Side-chain chemistry at a nanobody interface with photosystem reaction center subunit H

A surface that mixes charged side chains, nonpolar patches and exposed backbone poses a chemical problem: a binder must cover the nonpolar parts while giving partners to the polar groups it takes out of water. The site examined here, on photosystem reaction center subunit H from Sphingomonadaceae, was such a surface. All structures and outcomes were computed, and none was checked by experiment.

Target sequence: MSDTAAQTPTQLLVQSNISGTMKVESRDGDNVGSVHAFMVHKGTGRVTHAVLSLGGFLGMGKSFYPLPFSLLQFDAVRDLYVVTIDKRVLEGGPSWANNAPVFDQAYADRVASYYGSSSEDLVVG

Starting nanobody: QVQLVESGGGLVQTGGSLRLSCAASGRISSINRMGWFRQAPGKEREFVSSINRSDGDTFYANSVKGRFTISRDNAKNTVYLQMNSLKAEDTAVYYCAALRLRFEGGRLVGADFYWGQGTQVTVSS

Here is the predicted structure of the unmutated complex.
């Protein structure tokens, strides 16, 4: 057997560019943070996840939290997003500070697993 | 009701180690995750680590990755936090937390948190 054509799994998600600030609040109106990026499925064109930016002091210490897009609701009147879960649930989930992970199938599955069955519509791969 | 009892806190020098324990009792069958939060003076309570009670998947705050390890003993309804390479910034009251996620129609709609009384960890040079 001389076939050596092993292939790396196709990356199905692409990160959007965002210019400007996209504020995120809790249901109670408290500031949570902002949207850092959206993850878009290359085959369907759907936004699967938002990556939120939370925390930080004087521009330092921010952490990034991916969550299924279905946990955000857009408020067109106020031009902001409302996250529909407790901030402490978000803070306990997958995150990074300095080194963004590769957003591959395994990572997407881990995000989905943390948030339960609500992420089945957002499966990567 | 759910009762959470922490132990294992204390005074330790920089670079040292401590192991925290949290025993759960009461109506724990619906608890999905257990973990740790901490609160330093003048700061908000922040996430440290959690573990899924059924499959053992673990999550860590970025500030503790590589230094802290969460583990579980389901027979004793206990979780442990092994804290290595302790730094002054780790000084805080550490709270055990138990989390019940609520779903409606397969969608995450809420969360209930149960808290222990906390155990002091002090890291001195």
């Amino acid at each position: 057997m001389s076939d050596t054509a092993a292939q790396t799994p196709t990356q199905l998600l692409v990160q959007s560019n965002i210019s400007g600030t996209m504020k995120v609040e809790s249901r109670d109106g408290d500031n949570v943070g902002s949207v850092h990026a959206f993850m878009v499925h290359k085959g369907t064109g759907r936004v699967t996840h938002a990556v939120l930016s939370l925390g930080g002091f004087l521009g330092m210490g921010k952490s990034f939290y991916p969550l299924p897009f279905s946990l955000l609701q857009f408020d067109a009147v106020r031009d902001l997003y409302v996250v529909t879960i407790d901030k402490r649930v978000l803070e306990g989930g997958p995150s990074w500070a300095n080194n963004a992970p590769v957003f591959d199938q395994a990572y997407a599955d881990r995000v989905a697993s943390y948030y339960g069955s609500s992420s089945e519509d957002l499966v990567v791969g | 009701q759910v009762q959470l009892v922490e132990s294992g806190g204390g005074l330790v020098q920089t670079g040292g180690s401590l192991r925290l324990s949290c025993a759960a009792s009461g109506r724990i069958s619906s608890i999905n995750r257990m973990g740790w939060f901490r609160q330093a003076p003048g700061k908000e309570r922040e996430f440290v680590s959690s573990i899924n009670r059924s499959d053992g998947d673990t999550f860590y705050a970025n500030s503790v990755k590589g230094r802290f390890t969460i583990s579980r003993d389901n027979a004793k309804n206990t979780v442990y936090l092994q804290m290595n390479s302790l730094k002054a910034e780790d000084t805080a009251v550490y709270y055990c937390a138990a989390l019940r996620l609520r779903f409606e129609g397969g969608r995450l709609v809420g969360a209930d948190f149960y808290w222990g009384q906390g155990t002091q960890v002090t890291v001195s040079s």

Numbering was sequential along each chain, without an antibody scheme. In the starting model, the nanobody's CDR2 loop met target G93, P94, R110 and Y114, while CDR3 lay over target I85, D86, R88 and V89. Each candidate was made from, and compared with, the best design so far.

With F to W at position 113, in CDR3, the binder was predicted to bind far more tightly. Phenylalanine had rested against target D86, R88 and V89. Tryptophan kept the latter two and hydrogen-bonded to the R88 backbone, which phenylalanine, lacking a ring NH, could not do. That bond plausibly helped, although the pose also shifted and contacts changed elsewhere. The change was carried forward.

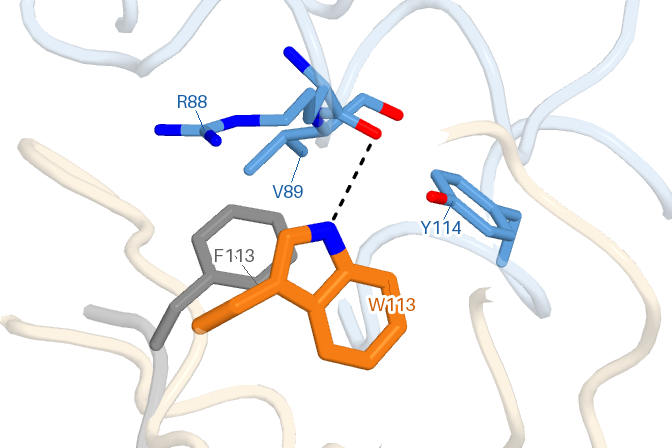
F to W at position 113 beside target R88, V89 and Y114, with the old binder laid onto the new pose (old side chain gray, new orange, target residues blue). The close-ups each come from a single predicted structure, whose polar contacts are dashed; only those that persist from model to model count as bonds in the text.

The predicted affinity conferred by A to Y at position 111, in CDR3, trailed that of the best design so far. Tyrosine spread over target T84, I85, D86 and V89, but alanine's backbone hydrogen bond to T84 disappeared, as did those from binder L108 and V109 to target S70 and T84. New bonds formed elsewhere, apparently without repaying the loss.

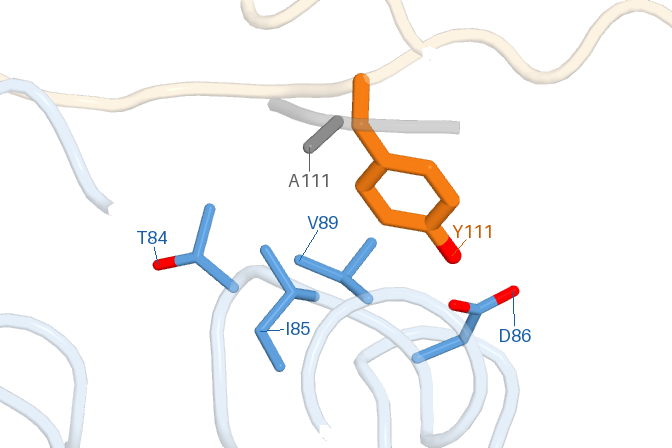
A to Y at position 111 near target T84, I85, D86 and V89, with the old binder laid onto the new pose.

For R to W at position 33, in CDR1, predicted binding suffered greatly. Arginine had lain against target Y114, and a rigid indole may not have fitted where a flexible chain did. No reliable complex emerged to confirm this.

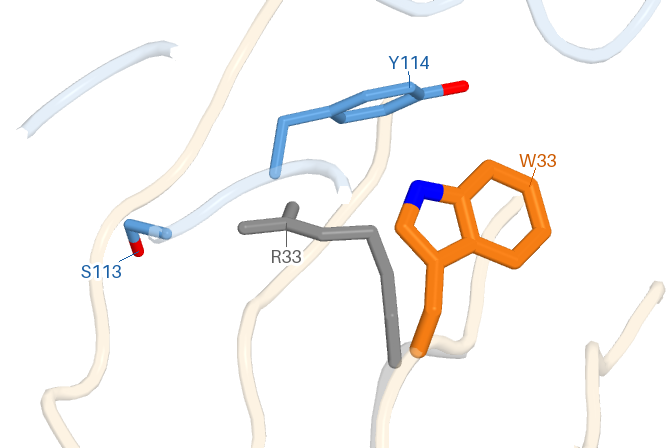
R to W at position 33 near target S113 and Y114, laid onto the earlier pose.

Bearing D to Y at position 57, A to D at 111 and W to Q at 113, the binder was expected to bind far less strongly. Its placement was uncertain. The changes removed the indole from target R88 and V89 and put an acid near nonpolar V89, but their effects could not be separated.

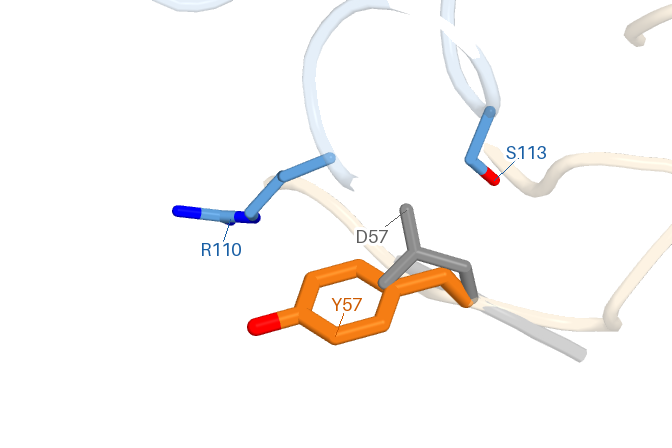
D to Y at position 57 near target R110 and S113, laid onto the earlier pose.

With D to I at position 57, F to H at 103 and A to G at 111, the modelled binder held the target less tightly. Isoleucine leaned on target S113, which aspartate had only grazed, and histidine, like phenylalanine, scarcely reached target G116. Glycine gave up the contact with target V89, and its backbone bonded to D86 instead of T84. No single change could be blamed.

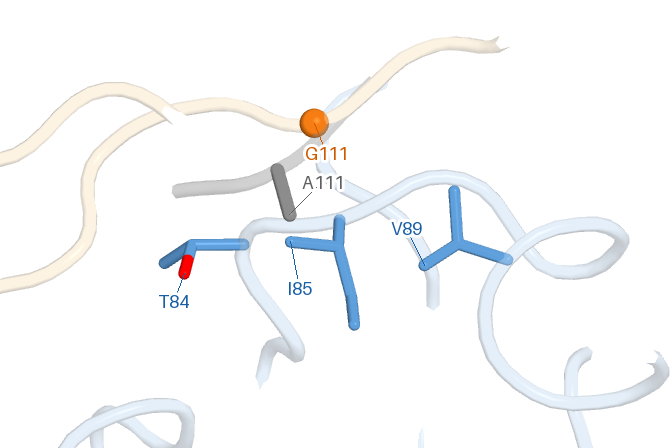
A to G at position 111 near target T84, I85 and V89.

The computed affinity conferred by V to I at position 109, in CDR3, roughly equalled that of the best design so far. Both residues bonded to target T84 through their backbone, which presumably made the extra carbon unimportant. A salt bridge appeared between binder E44 and target K87 without evident benefit, and valine was retained.

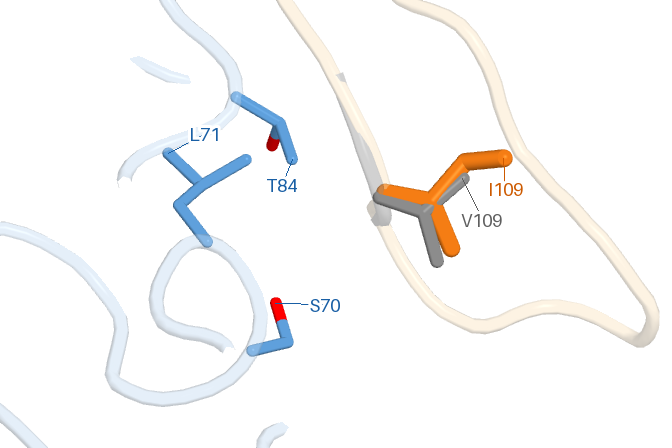
V to I at position 109 near target S70, L71 and T84.

For L to R at position 101, R to F at 107 and L to P at 108, predicted binding fell sharply. These CDR3 residues had covered target S70, L71, Y115 and G116, and the variant could not be placed with confidence. A new charge at a nonpolar contact could have been responsible, as could proline, which constrains a loop and has no backbone NH.

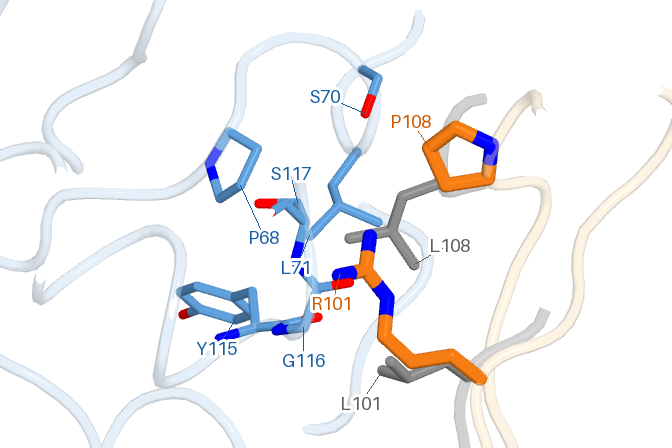
L to P at position 108 and L to R at 101 near target P68, S70, L71, Y115, G116 and S117, laid onto the earlier pose.

Bearing S to N at position 50, F to Y at 59 and A to Y at 111, the binder was predicted to bind more strongly. In CDR2, serine had hardly reached target Y114, whereas asparagine hydrogen-bonded to the backbone of target G92. Y59 kept the ring's contacts with target G93, P94, R110 and Y114, extended to G92 and added a hydrogen bond to R110. Y111 again covered target T84, I85, D86 and V89, while binder W113 bonded to D86 and binder E44 paired with K87. Because Y111 alone had been unfavorable, the CDR2 changes probably supplied the gain, singly or in combination. All three were carried forward.

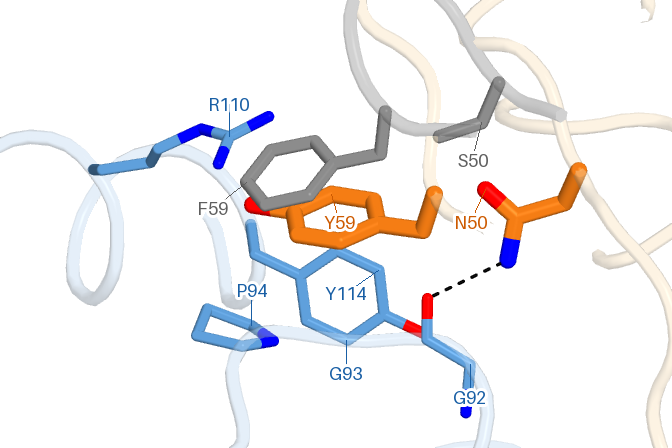
F to Y at position 59 and S to N at 50 near target G92, G93, P94, R110 and Y114.

With N to S at position 50, Y to F at 59 and W to F at 113, the binder was computed to bind far less tightly. The model gave no dependable arrangement. Each reversion removed a group that had hydrogen-bonded to the target, at G92, R110 and D86 respectively, so the loss may have been shared.

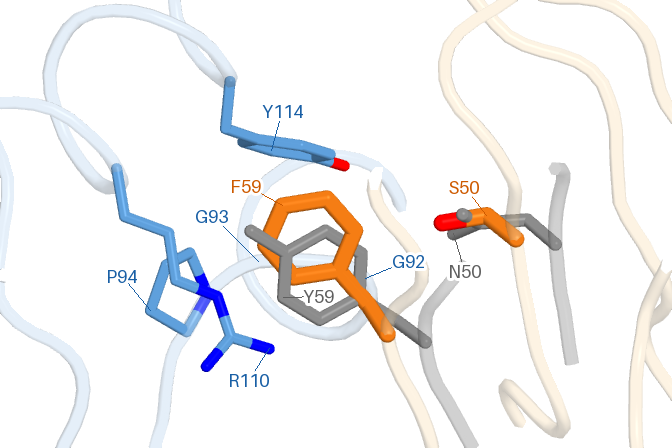
Y to F at position 59 and N to S at 50 near target G92, G93, P94, R110 and Y114.

The expected affinity conferred by T to I at position 58, G to Y at 106 and G to L at 110 fell far below that of the best design so far. T58 had bonded to target R110 through its backbone, and the CDR3 glycines had made little or no contact. They may have allowed turns that larger residues could not, but the pose was too uncertain to tell.

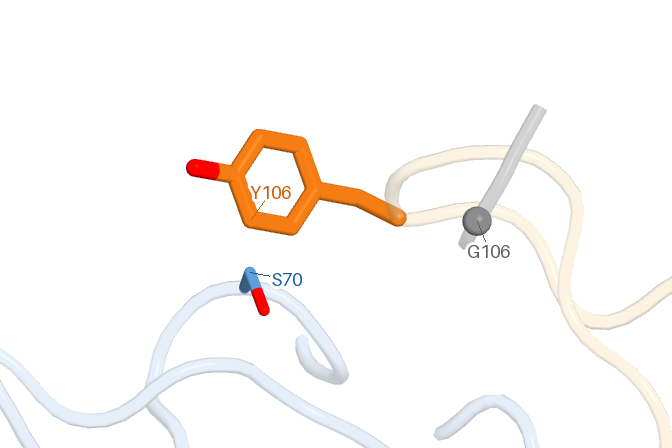
G to Y at position 106 near target S70, laid onto the earlier pose.

For W to F at position 113 alone, predicted binding suffered heavily. Phenylalanine still lay against target R88 and V89 but could not hydrogen-bond to D86, and a new bond from binder Y111 to D86 did not compensate. Together with the first candidate, this suggested that the position needed the indole's donor, its larger surface, or both.

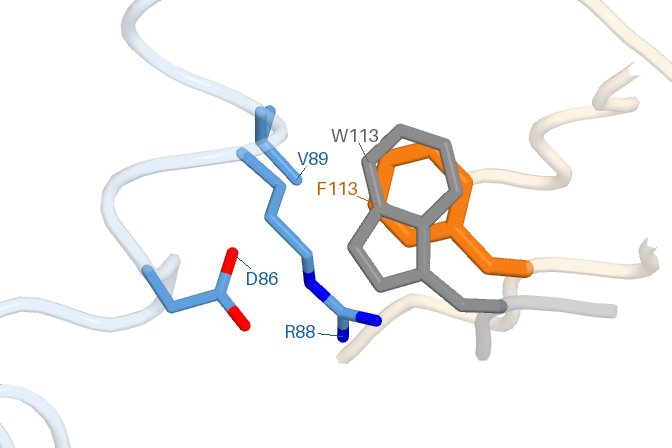
W to F at position 113 near target D86, R88 and V89.

Bearing D to I at position 57, in CDR2, the binder was predicted to bind far less strongly. Aspartate had by now formed a salt bridge with target R110, whereas isoleucine found no lasting partner. Binder Y59 also lost its hold on R110, and the bridge from binder E44 to target K87 disappeared. The acid may therefore have held the arginine in place for the tyrosine.

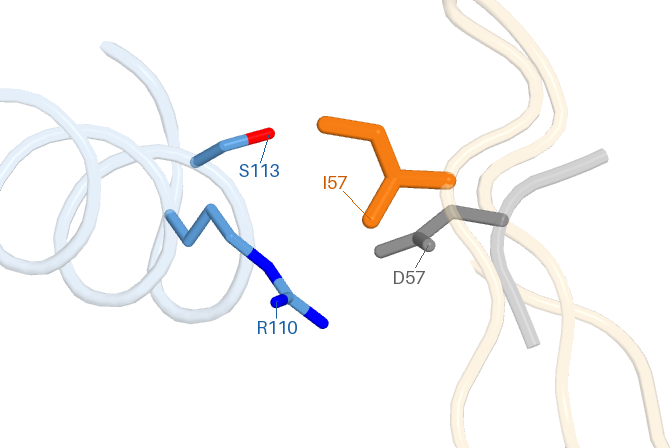
D to I at position 57 near target R110 and S113.

With L to M at position 99, in CDR3, the modelled binder held the target far less tightly. Leucine had sat against target V89, and no credible pose was found for methionine. Branching may have mattered, but the contacts did not explain so large an effect from so mild a change.

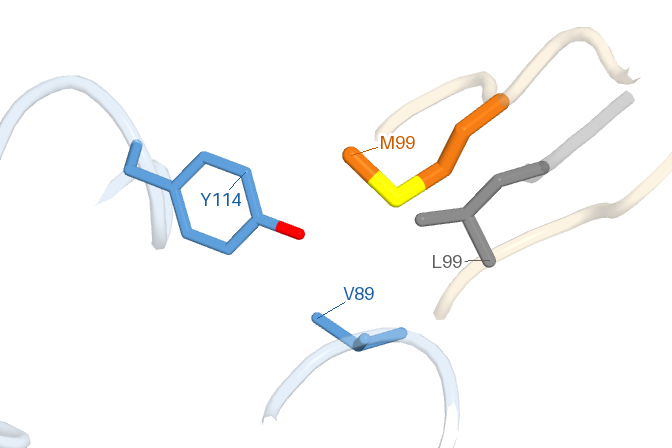
L to M at position 99 near target V89 and Y114.

The predicted affinity conferred by T to E at position 58, Y to T at 59 and W to K at 113 lagged far behind that of the best design so far. The complex was left unresolved. Losing the rings over target P94 and V89 was a likely cause, as was placing lysine beside the like charge of target R88.

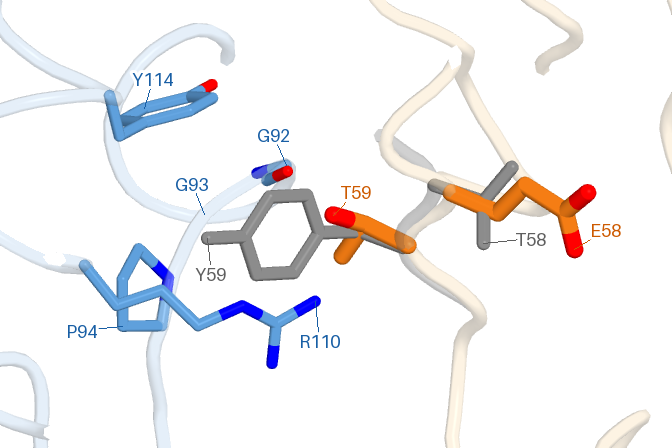
Y to T at position 59 and T to E at 58 near target G92, G93, P94, R110 and Y114, laid onto the earlier pose.

For R to K at position 33, T to L at 58 and Y to W at 59, computed binding declined steeply. Lysine kept the contact with target Y114 and bonded to its backbone. Tryptophan covered most of tyrosine's patch, apart from target G92, but neither it nor L58 retained a hydrogen bond to target R110. Loosening around that arginine was a plausible cause, though no change was isolated.

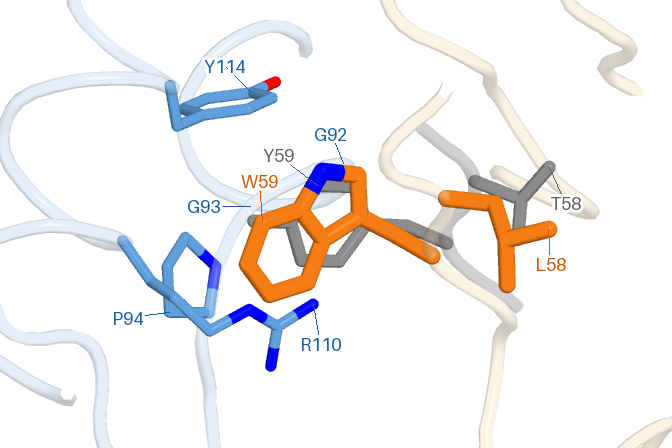
Y to W at position 59 and T to L at 58 near target G92, G93, P94, R110 and Y114.

Bearing D to N at position 57, G to N at 106 and L to F at 108, the binder was expected to bind far less strongly. No trustworthy structure resulted. Neutralizing the partner of target R110 could have sufficed, but replacing a loop glycine or crowding target L71 might also have contributed.

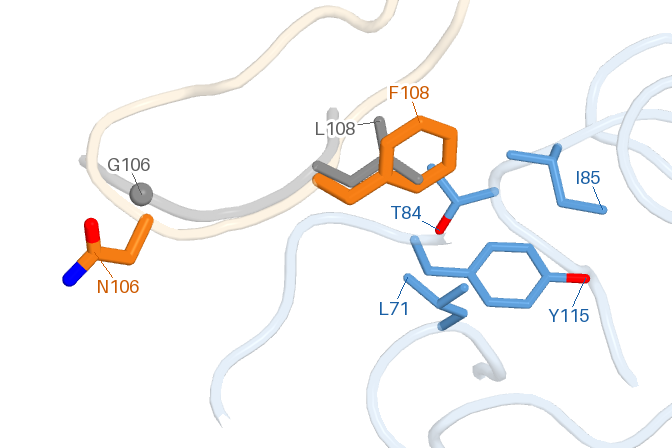
L to F at position 108 and G to N at 106 near target L71, T84, I85 and Y115, laid onto the earlier pose.

With N to S at position 50, Y to F at 59 and L to P at 108, the binder was predicted to bind far less tightly. Its position on the target was again doubtful. The groups bonding to target G92 and R110 were gone, along with the leucine against L71. Each change had appeared in an earlier unfavorable combination, but none had been tried alone.

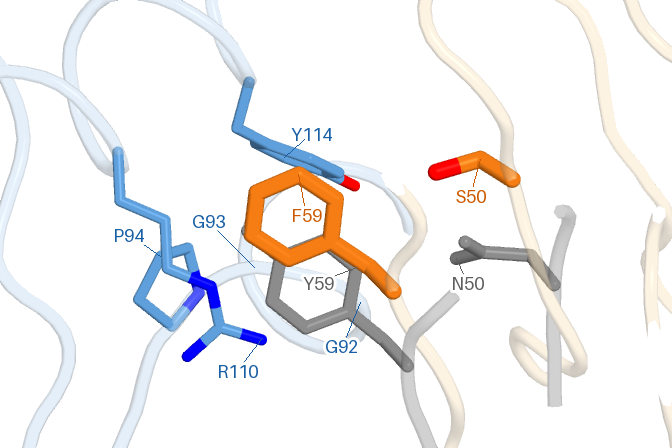
Y to F at position 59 and N to S at 50 near target G92, G93, P94, R110 and Y114.

The best design overall carried S to N at position 50, F to Y at 59, A to Y at 111 and F to W at 113. Its interface was modelled with confidence, and its predicted binding far exceeded that of the starting nanobody.

Final nanobody: QVQLVESGGGLVQTGGSLRLSCAASGRISSINRMGWFRQAPGKEREFVSNINRSDGDTYYANSVKGRFTISRDNAKNTVYLQMNSLKAEDTAVYYCAALRLRFEGGRLVGYDWYWGQGTQVTVSS

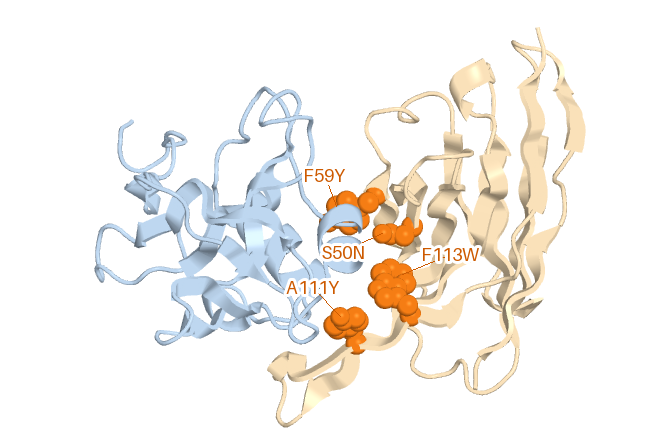
The whole final complex, with the target pale blue, the binder pale orange and side chains that differ from the start as orange spheres.

The predictions favored a binder that paired aromatic cover with hydrogen bonding. The clearest preferences were for tryptophan at binder position 113, against target D86, R88 and V89, and aspartate at 57, opposite target R110. Single changes also supported leucine at 99, against target V89, and arginine over tryptophan at 33, beside target Y114. Tyrosine at 59, over target G92 to P94 and R110, and asparagine at 50, facing the G92 backbone, were favored as a group with tyrosine at 111, which was unfavorable alone. Position 109 accepted valine or isoleucine. The predictions argued against removing the acid at 57 or the indole at 113 and, less certainly because these changes came in groups, against altering T58, replacing the glycines at 106 and 110, or putting proline at 108.